The binder, a nanobody, covers a patch of alanine-rich β-strands and the side of a nearby helix on the preprotein translocase subunit SecB from Sphaerisporangium. All structures and binding changes here are computed, not measured in the lab.

Target sequence: MTTGKEPPGAVDALVERISDRVELQDITPVAFSAERLKPGDGVELKMALASAAATADGSLSYKFDLTGRVLDGDDESIVTFSVSMVVTYVPRDPDHEALTEDTSALKVFGEQVAWVEVYPYLREAVQAVLGRLRIHAFQLPMLRPASGLEADVTG

Starting nanobody: QVQLVESGGGLVQAGGSLRLSCAVSGRNFSDYNYGWFRQAPGKEREFVAGIESSGGSTYVADSAKGRFTISRDNAKNSVYLQMDSLKPEDTALYYCAASKWWPLGGYFNGGYFDYWGQGTQVTVSS

The predicted pose of the binder on its target:
């Protein structure tokens, strides 16, 4: 019936409040691994995302762990791989005012800001680790909100 | 860094209760998330309950929901697992674990925990 503009809502205000208090310091690679289990180039890529947040001394960090399998035409894994990265935000104000946001606010900021910032780095890293095993046919899909990544990528 | 020592395990009849304790040594007890995990013989280790550092929100696995309660006492640097209405299926070695990370998806993955205790045995007789 009615088509109103989506209001900026509590989510937008919450993201802005955190963004006003912190700034991006670094996107840090933590771990990369890939293992070839048997020969072949693969026909399908399956991936899963796990993510977590941490706070310490006013800093806010998000860890993203992307794991995946390259499958052959018989649905058997020929390669497994993982990529882990941490996005770190530090306080804009050196006064050491504590960040008092609750866990749900920090999760929303992670999904709407940190995930967007890390995604190009994850895409490059997946291409790099698979490229070391001479697998070149796969790319991460278009960016989507980080709410649990279950994606098949067919090359 | 952080050291964890579990206690309070033992033998109990089905329907009974136990309270596990995890004494945490090291700095910044209140900055960590804590979890209880368990491993029965021949099975993979599984999450039981977790408690976040900020706000103190708790999570309990479906197998333990309504029966187990996790809590923390920042003044005593301790984490507790109250286990009520115990079943023989609860028999396992119970581990306390600590991490600066907490999962965004609302589940606790053992891979996010950096520090582990040696475990305390819980045995529930029929």
């Amino acid at each position: 019936m009615t088509t109103g503009k989506e209001p900026p809502g509590a989510v937008d205000a919450l993201v802005e409040r955190i963004s006003d208090r912190v700034e991006l310091q670094d996107i840090t690679p933590v771990a990369f691994s890939a293992e070839r289990l048997k020969p072949g180039d693969g026909v399908e890529l399956k991936m899963a995302l796990a993510s977590a947040a941490a706070t310490a001394d006013g800093s806010l960090s998000y860890k993203f762990d992307l794991t995946g399998r390259v499958l052959d035409g018989d649905d058997e894994s020929i390669v497994t791989f993982s990529v882990s990265m941490v996005v770190t935000y530090v306080p804009r104000d050196p006064d050491h005012e504590a960040l008092t946001e609750d866990t749900s606010a920090l999760k929303v900021f992670g999904e709407q800001v940190a995930w967007v910032e890390v995604y190009p780095y994850l895409r490059e890293a997946v291409q790099a680790v698979l490229g070391r095993l001479r697998i070149h046919a796969f790319q991460l899909p278009m960016l989507r909100p980080a709410s649990g990544l279950e994606a098949d990528v067919t090359g | 860094q952080v050291q964890l020592v579990e206690s309070g395990g033992g033998l109990v009849q089905a329907g009974g209760s136990l309270r596990l304790s995890c004494a945490v040594s090291g700095r910044n007890f209140s900055d960590y998330n804590y979890g209880w995990f368990r491993q029965a013989p021949g099975k993979e280790r599984e999450f039981v309950a977790g408690i976040e550092s900020s706000g103190g929100s708790t999570y309990v696995a479906d197998s333990a929901k309504g029966r187990f309660t996790i809590s923390r006492d920042n003044a005593k640097n301790s984490v507790y697992l109250q286990m009520d209405s115990l079943k023989p299926e609860d028999t396992a070695l119970y581990y306390c674990a600590a991490s600066k990370w907490w999962p965004l998806g609302g589940y606790f993955n053992g891979g996010y925990f950096d520090y582990w205790g040696q475990g305390t045995q819980v045995t529930v007789s029929s």

Numbering is sequential along each chain, not by an antibody scheme. Residues belong to the binder unless marked as the target's.

At the start, CDR3 supplies most of the interface. W101, L104 and Y112 lie against the strands, while W102 and L104 form backbone hydrogen bonds with target A53 and S51, respectively. In CDR2, E52 and S54 hydrogen-bond to target T103. Each mutant is built on, and compared with, the template: the best design so far.

## S54Y+P103F

This mutant is predicted to impair binding. In the template, S54 bonds to target T103, and P103 grazes target S51 and A52. Aromatic rings may be too bulky here, but the mutant cannot be placed reliably, so no new contacts explain the result. Neither mutation is kept.

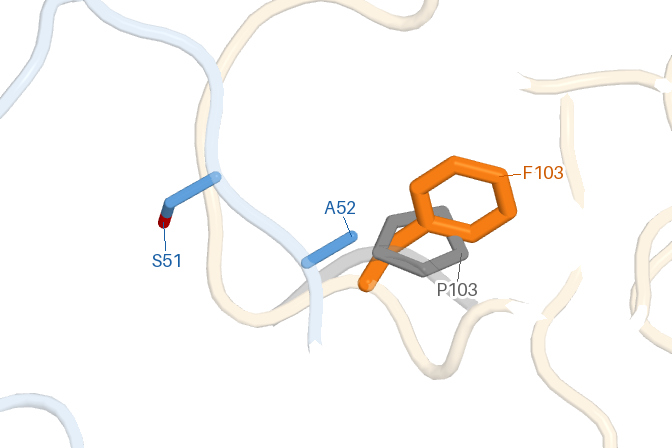
P103F beside target S51 and A52, with the old side chain gray, the new one orange and target residues blue. Dashes in these pictures mark polar contacts in a single prediction; the description keeps to bonds found in a majority of the models.

## E52Q+P103A

Predicted binding is essentially unchanged. Q52 loses the glutamate's hydrogen bond and packing with target T103, while A103 brushes the strand as proline does. That CDR2 contact therefore seems to contribute little. The template stays.

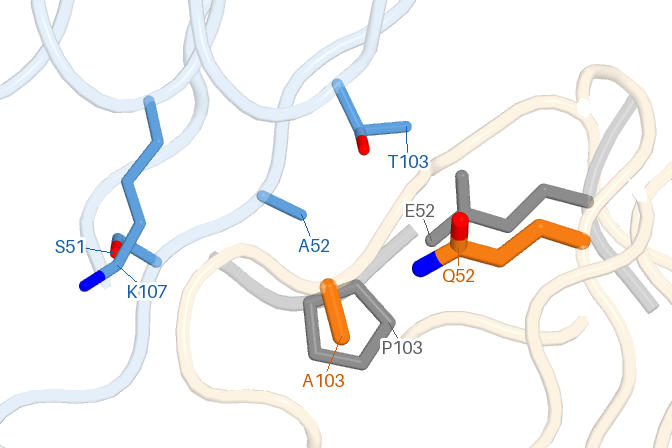
P103A and E52Q with target S51, A52, T103 and K107.

## K100T+P103L+L104G

Together these mutations are predicted to impair binding, and they are dropped. K100 and P103 only skim the target, whereas L104 rests against target S51, A52, Y62 and K107. Glycine removes that hydrophobic side chain and loosens the backbone, a plausible cause, although the mutant's position is too uncertain to confirm it.

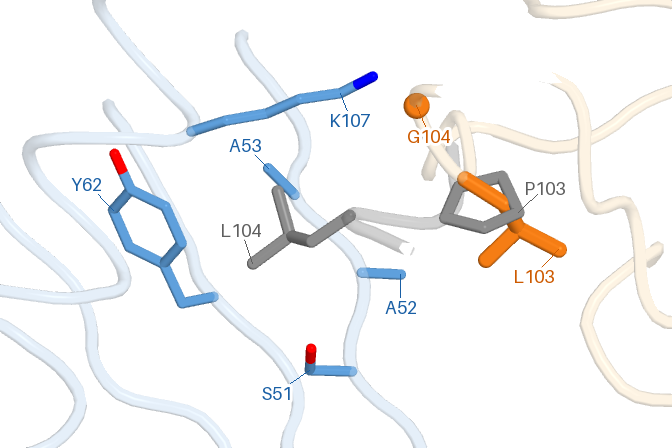
L104G and P103L, laid onto the template's pose, with target S51, A52, A53, Y62 and K107.

## N109R+G111S

This pair is predicted to improve binding. Neither original residue holds a steady contact. R109 now lies against target A50 and D65 and forms a salt bridge with the aspartate, while S111 lightly touches target K63 and D65. A long, positive side chain suits this acidic spot, though the mutations' shares cannot be separated. The mutant becomes the template.

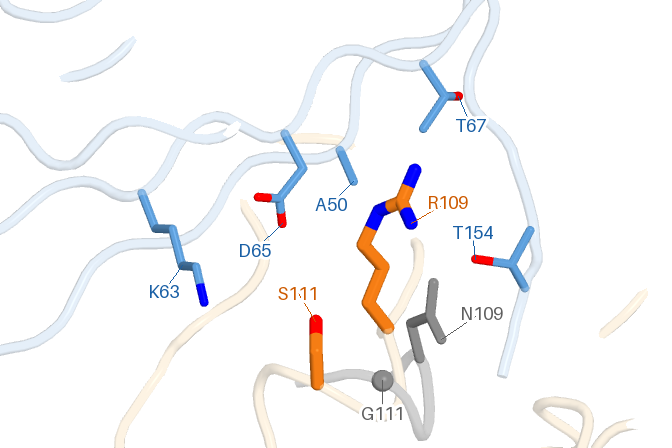
N109R and G111S with target A50, K63, D65, T67 and T154.

## G105S+Y107E+Y112F

Binding is predicted to improve, and all three mutations carry forward. S105 adds a hydrogen bond to the backbone of target S51. Position 107 trades packing on target A151, D152 and V153 for target A50. F112 keeps the ring's packing but loses the tyrosine's hydrogen bonds, suggesting that the ring matters more than the hydroxyl. Nearby, L104 gains contact with target A53, and R109 bonds to target T67 and the backbone of target D65.

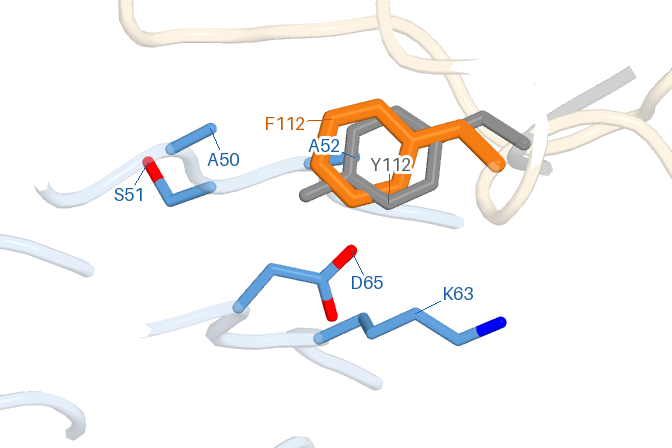
Y112F with target A50, S51, A52, K63 and D65.

## W101T+P103H+L104S

This combination is predicted to impair binding severely and is discarded. In the template, W101 spreads across target A52 to A54, S61 to K63, and V86, while L104 reaches from the strands to target K107. Small polar residues probably cannot replace that packing. The mutant has no dependable modelled arrangement, and the role of H103 is unknown.

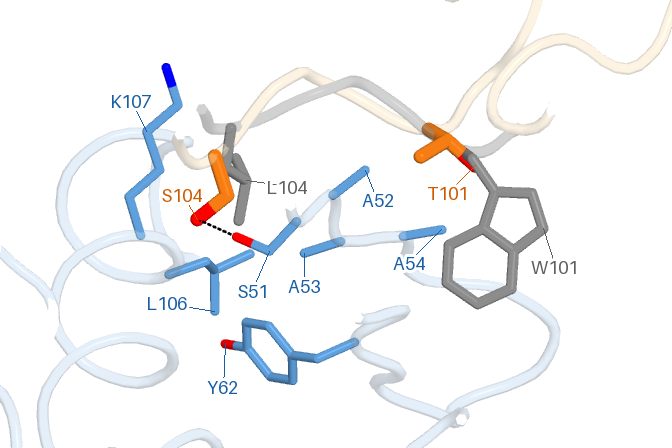
L104S and W101T with target S51, A52, A53, A54, Y62, L106 and K107.

## K100Q+W101S+S111T

A large impairment of binding is predicted. S101 hydrogen-bonds to target K63 but retains packing only with target A54. Q100 remains peripheral, and T111 still bonds to target D65 but loses the backbone bond to target K63. R109 exchanges some contacts for a salt bridge to target D65, and D114 gains one to target K63. These polar gains apparently cannot offset the losses, including the broad indole surface. The template stands.

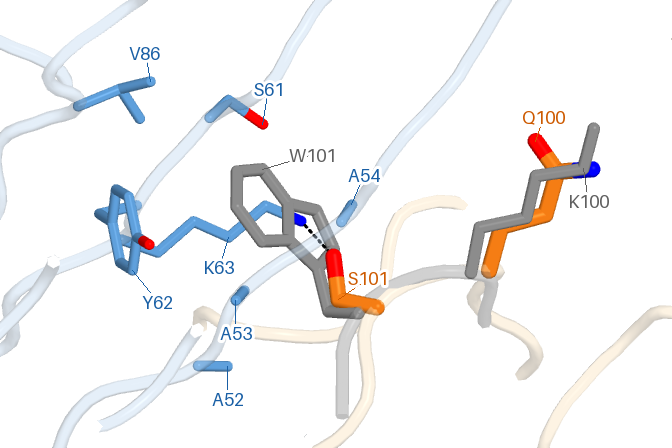
W101S and K100Q with target A52, A53, A54, S61, Y62, K63 and V86.

## S111G+F112L

These mutations are predicted to impair binding and are not retained. G111 loses the hydrogen bonds to target K63 and D65, and L112 keeps only target A52 from the ring's footprint. E107 and R109 also lose contacts. Although S105 bonds more fully with target S51, this stretch of the loop seems less well seated.

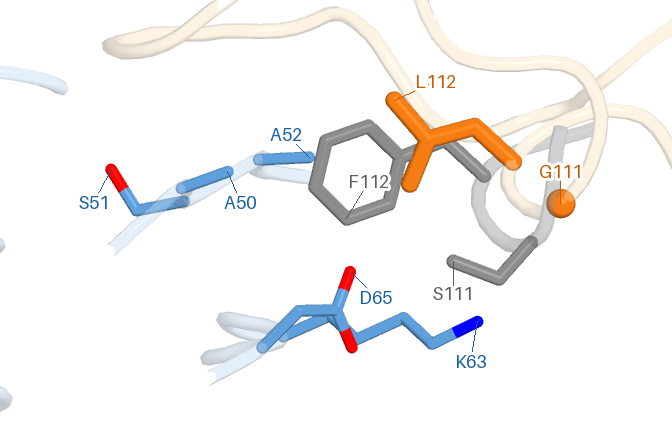
F112L and S111G with target A50, S51, A52, K63 and D65.

## S105R+E107Q+S111D

The prediction is impaired binding, so the template remains. R105 leaves target S51 for a salt bridge with target E111 and contact with target L149, and Q107 bonds to the backbone of target L49. However, D111 puts a negative charge beside target D65, and R109 loses hydrogen bonds there and to target T67. Repulsion may outweigh the new attractions.

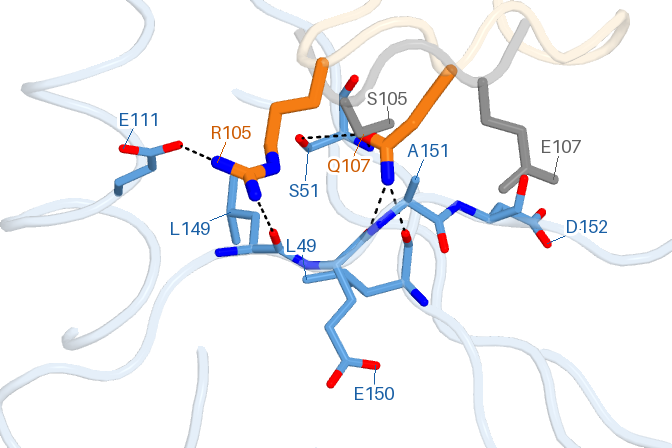
S105R and E107Q with target L49, S51, E111 and L149 to D152.

## K100R+E107D+S111P

This mutant is predicted to impair binding greatly and is set aside. R100 remains at the fringe, and the shorter D107 no longer reaches target A50. Proline, with neither a hydroxyl nor a backbone NH, loses serine's bonds to target K63 and D65. R109 also loses contacts with target D65 and T67, suggesting a disrupted polar network.

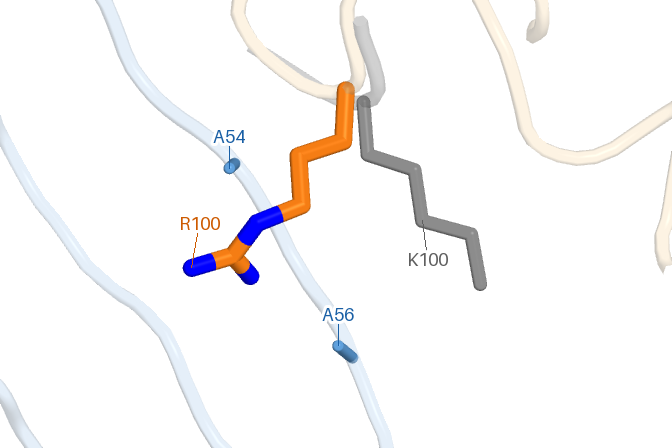
K100R with target A54 and A56.

## L104A+F112I

The pair is predicted to impair binding sharply. A104 preserves the backbone bond to target S51 but cannot reach target Y62 or K107. I112 rests only on target A52, and E107 and R109 lose contacts too. Hydrophobic character alone seems insufficient without the size and shape to cover this surface. The template is unchanged.

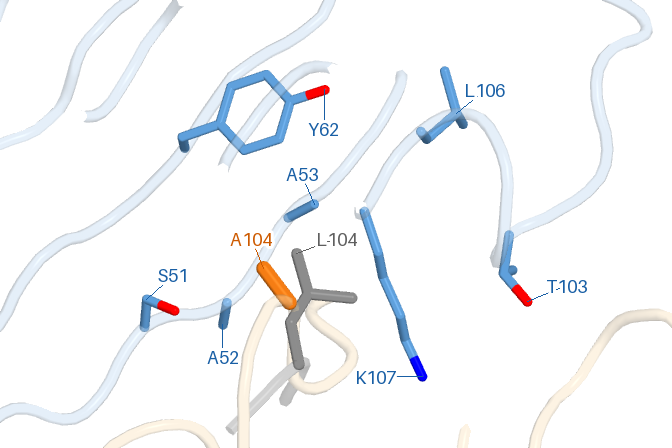
L104A with target S51, A52, A53, Y62, T103, L106 and K107.

## K100N+W102S+F113V

Improved binding is predicted, making this the new template. S102 keeps the backbone bond with target A53, which needs no large side chain. N100 only grazes the target, and position 113 has no steady contact before or after. S105 gains hydrogen bonding with target S51, while E107 eases off target A50. The loop may settle better, but no single mutation can be credited.

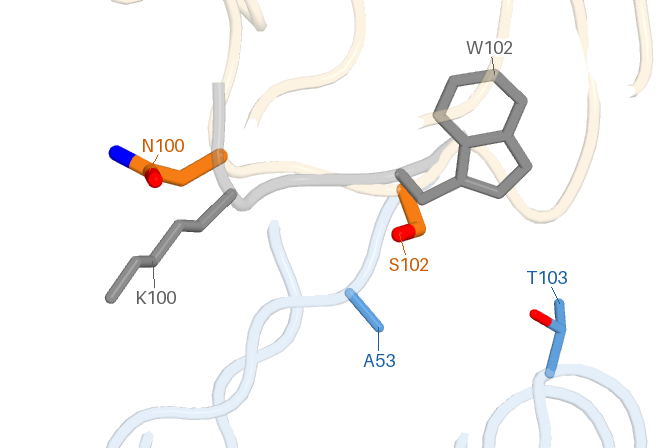
W102S and K100N with target A53 and T103.

## N33Y+Y34M

These CDR1 mutations are predicted to improve binding, and both join the template. Neither position steadily touches the target before or after, so contacts do not explain the gain. An indirect effect on loop shape is possible.

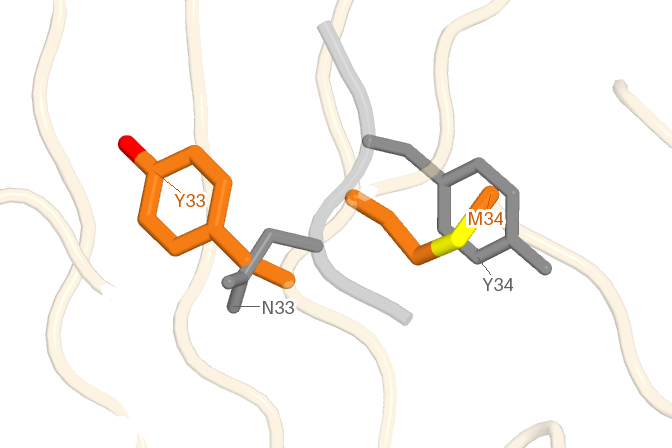
N33Y and Y34M, with no target residue close enough to be drawn.

## S102I+E107F

Here binding is predicted to be impaired. I102 keeps the backbone bond to target A53, but F107 loses the glutamate's light touch on target A50. R109 loses its bond to the backbone of target A48 and its packing on target D65 and T67, so the substitutions may shift the loop. Neither carries forward.

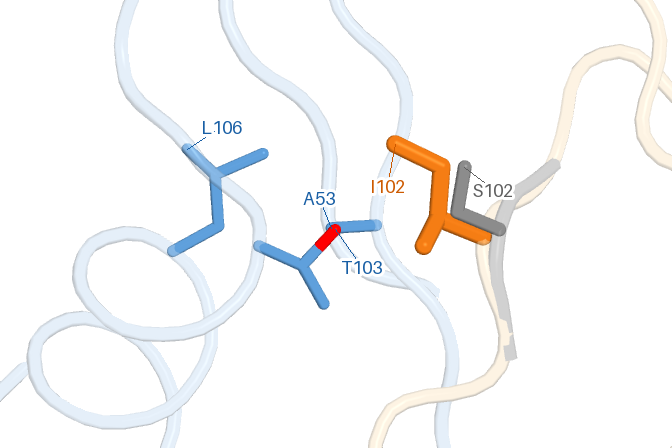
S102I with target A53, T103 and L106.

## P103L+R109L

This mutant is predicted to impair binding heavily and is rejected. L103 makes only glancing contacts. L109 still lies against target A50 and D65, but its side chain cannot supply arginine's hydrogen bonds to target T67 and the backbone of target A48 and D65. Their loss is a likely cause, though L103 may contribute.

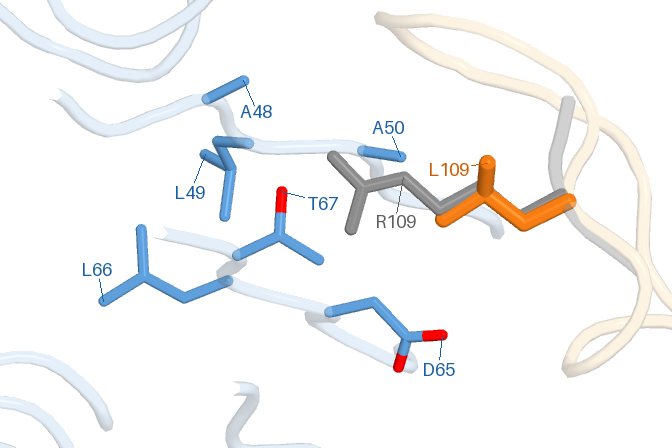
R109L with target A48, L49, A50, D65, L66 and T67.

## W101L+S111H

Strongly impaired binding is predicted, and the template holds. H111 preserves the bonds to target K63 and D65 and adds packing on the latter. L101 covers target A52 to A54 but misses target S61 to K63 and V86. The smaller footprint is the more evident explanation, although histidine's bulk is not tested alone.

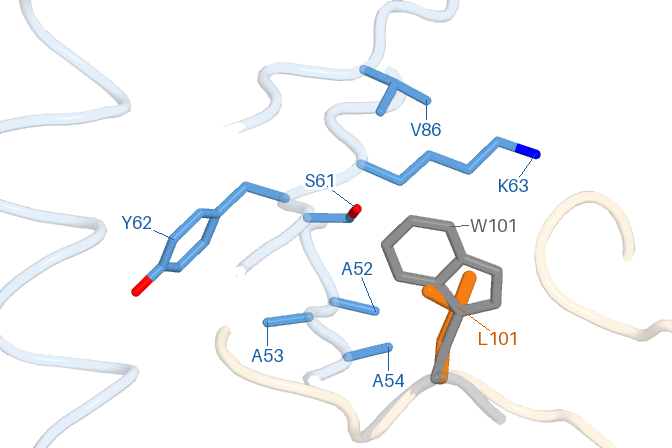
W101L with target A52, A53, A54, S61, Y62, K63 and V86.

## What the target favors

The best design is the template left by N33Y+Y34M, predicted to bind far better than the starting nanobody. In full, it carries N33Y+Y34M+K100N+W102S+G105S+Y107E+N109R+G111S+Y112F+F113V.

Final sequence: QVQLVESGGGLVQAGGSLRLSCAVSGRNFSDYYMGWFRQAPGKEREFVAGIESSGGSTYVADSAKGRFTISRDNAKNSVYLQMDSLKPEDTALYYCAASNWSPLSGEFRGSFVDYWGQGTQVTVSS

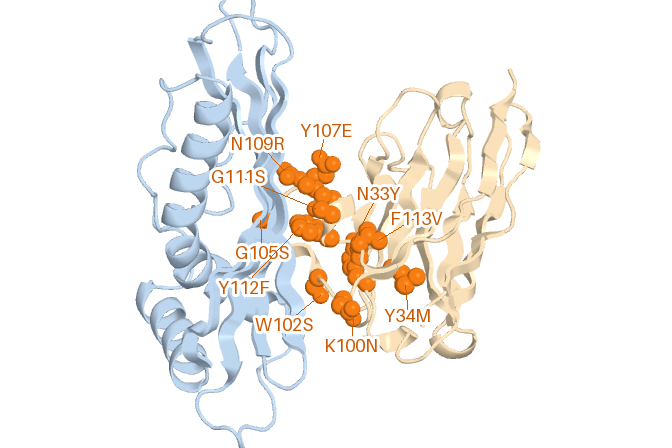
The final complex, with the target pale blue, the binder pale orange and side chains that differ from the start as orange spheres.

The predictions favor a CDR3 that pairs its backbone with the target strand: position 102 with target A53, and positions 104 and 105 with target S51. Serine serves at 102 and 105. Large hydrophobic side chains supply the packing, with tryptophan at 101 across the strands, leucine at 104 toward the helix, and an aromatic ring at 112 over target A50 to A52, K63 and D65. Beside them, arginine at 109 and serine at 111 build a hydrogen-bond network around target D65.

Because the mutations come in groups, these preferences are inferences. The predictions argue against shrinking 101 or 104, making 109 or 112 aliphatic, adding bulk at 103, and placing glycine, proline or a negative charge at 111.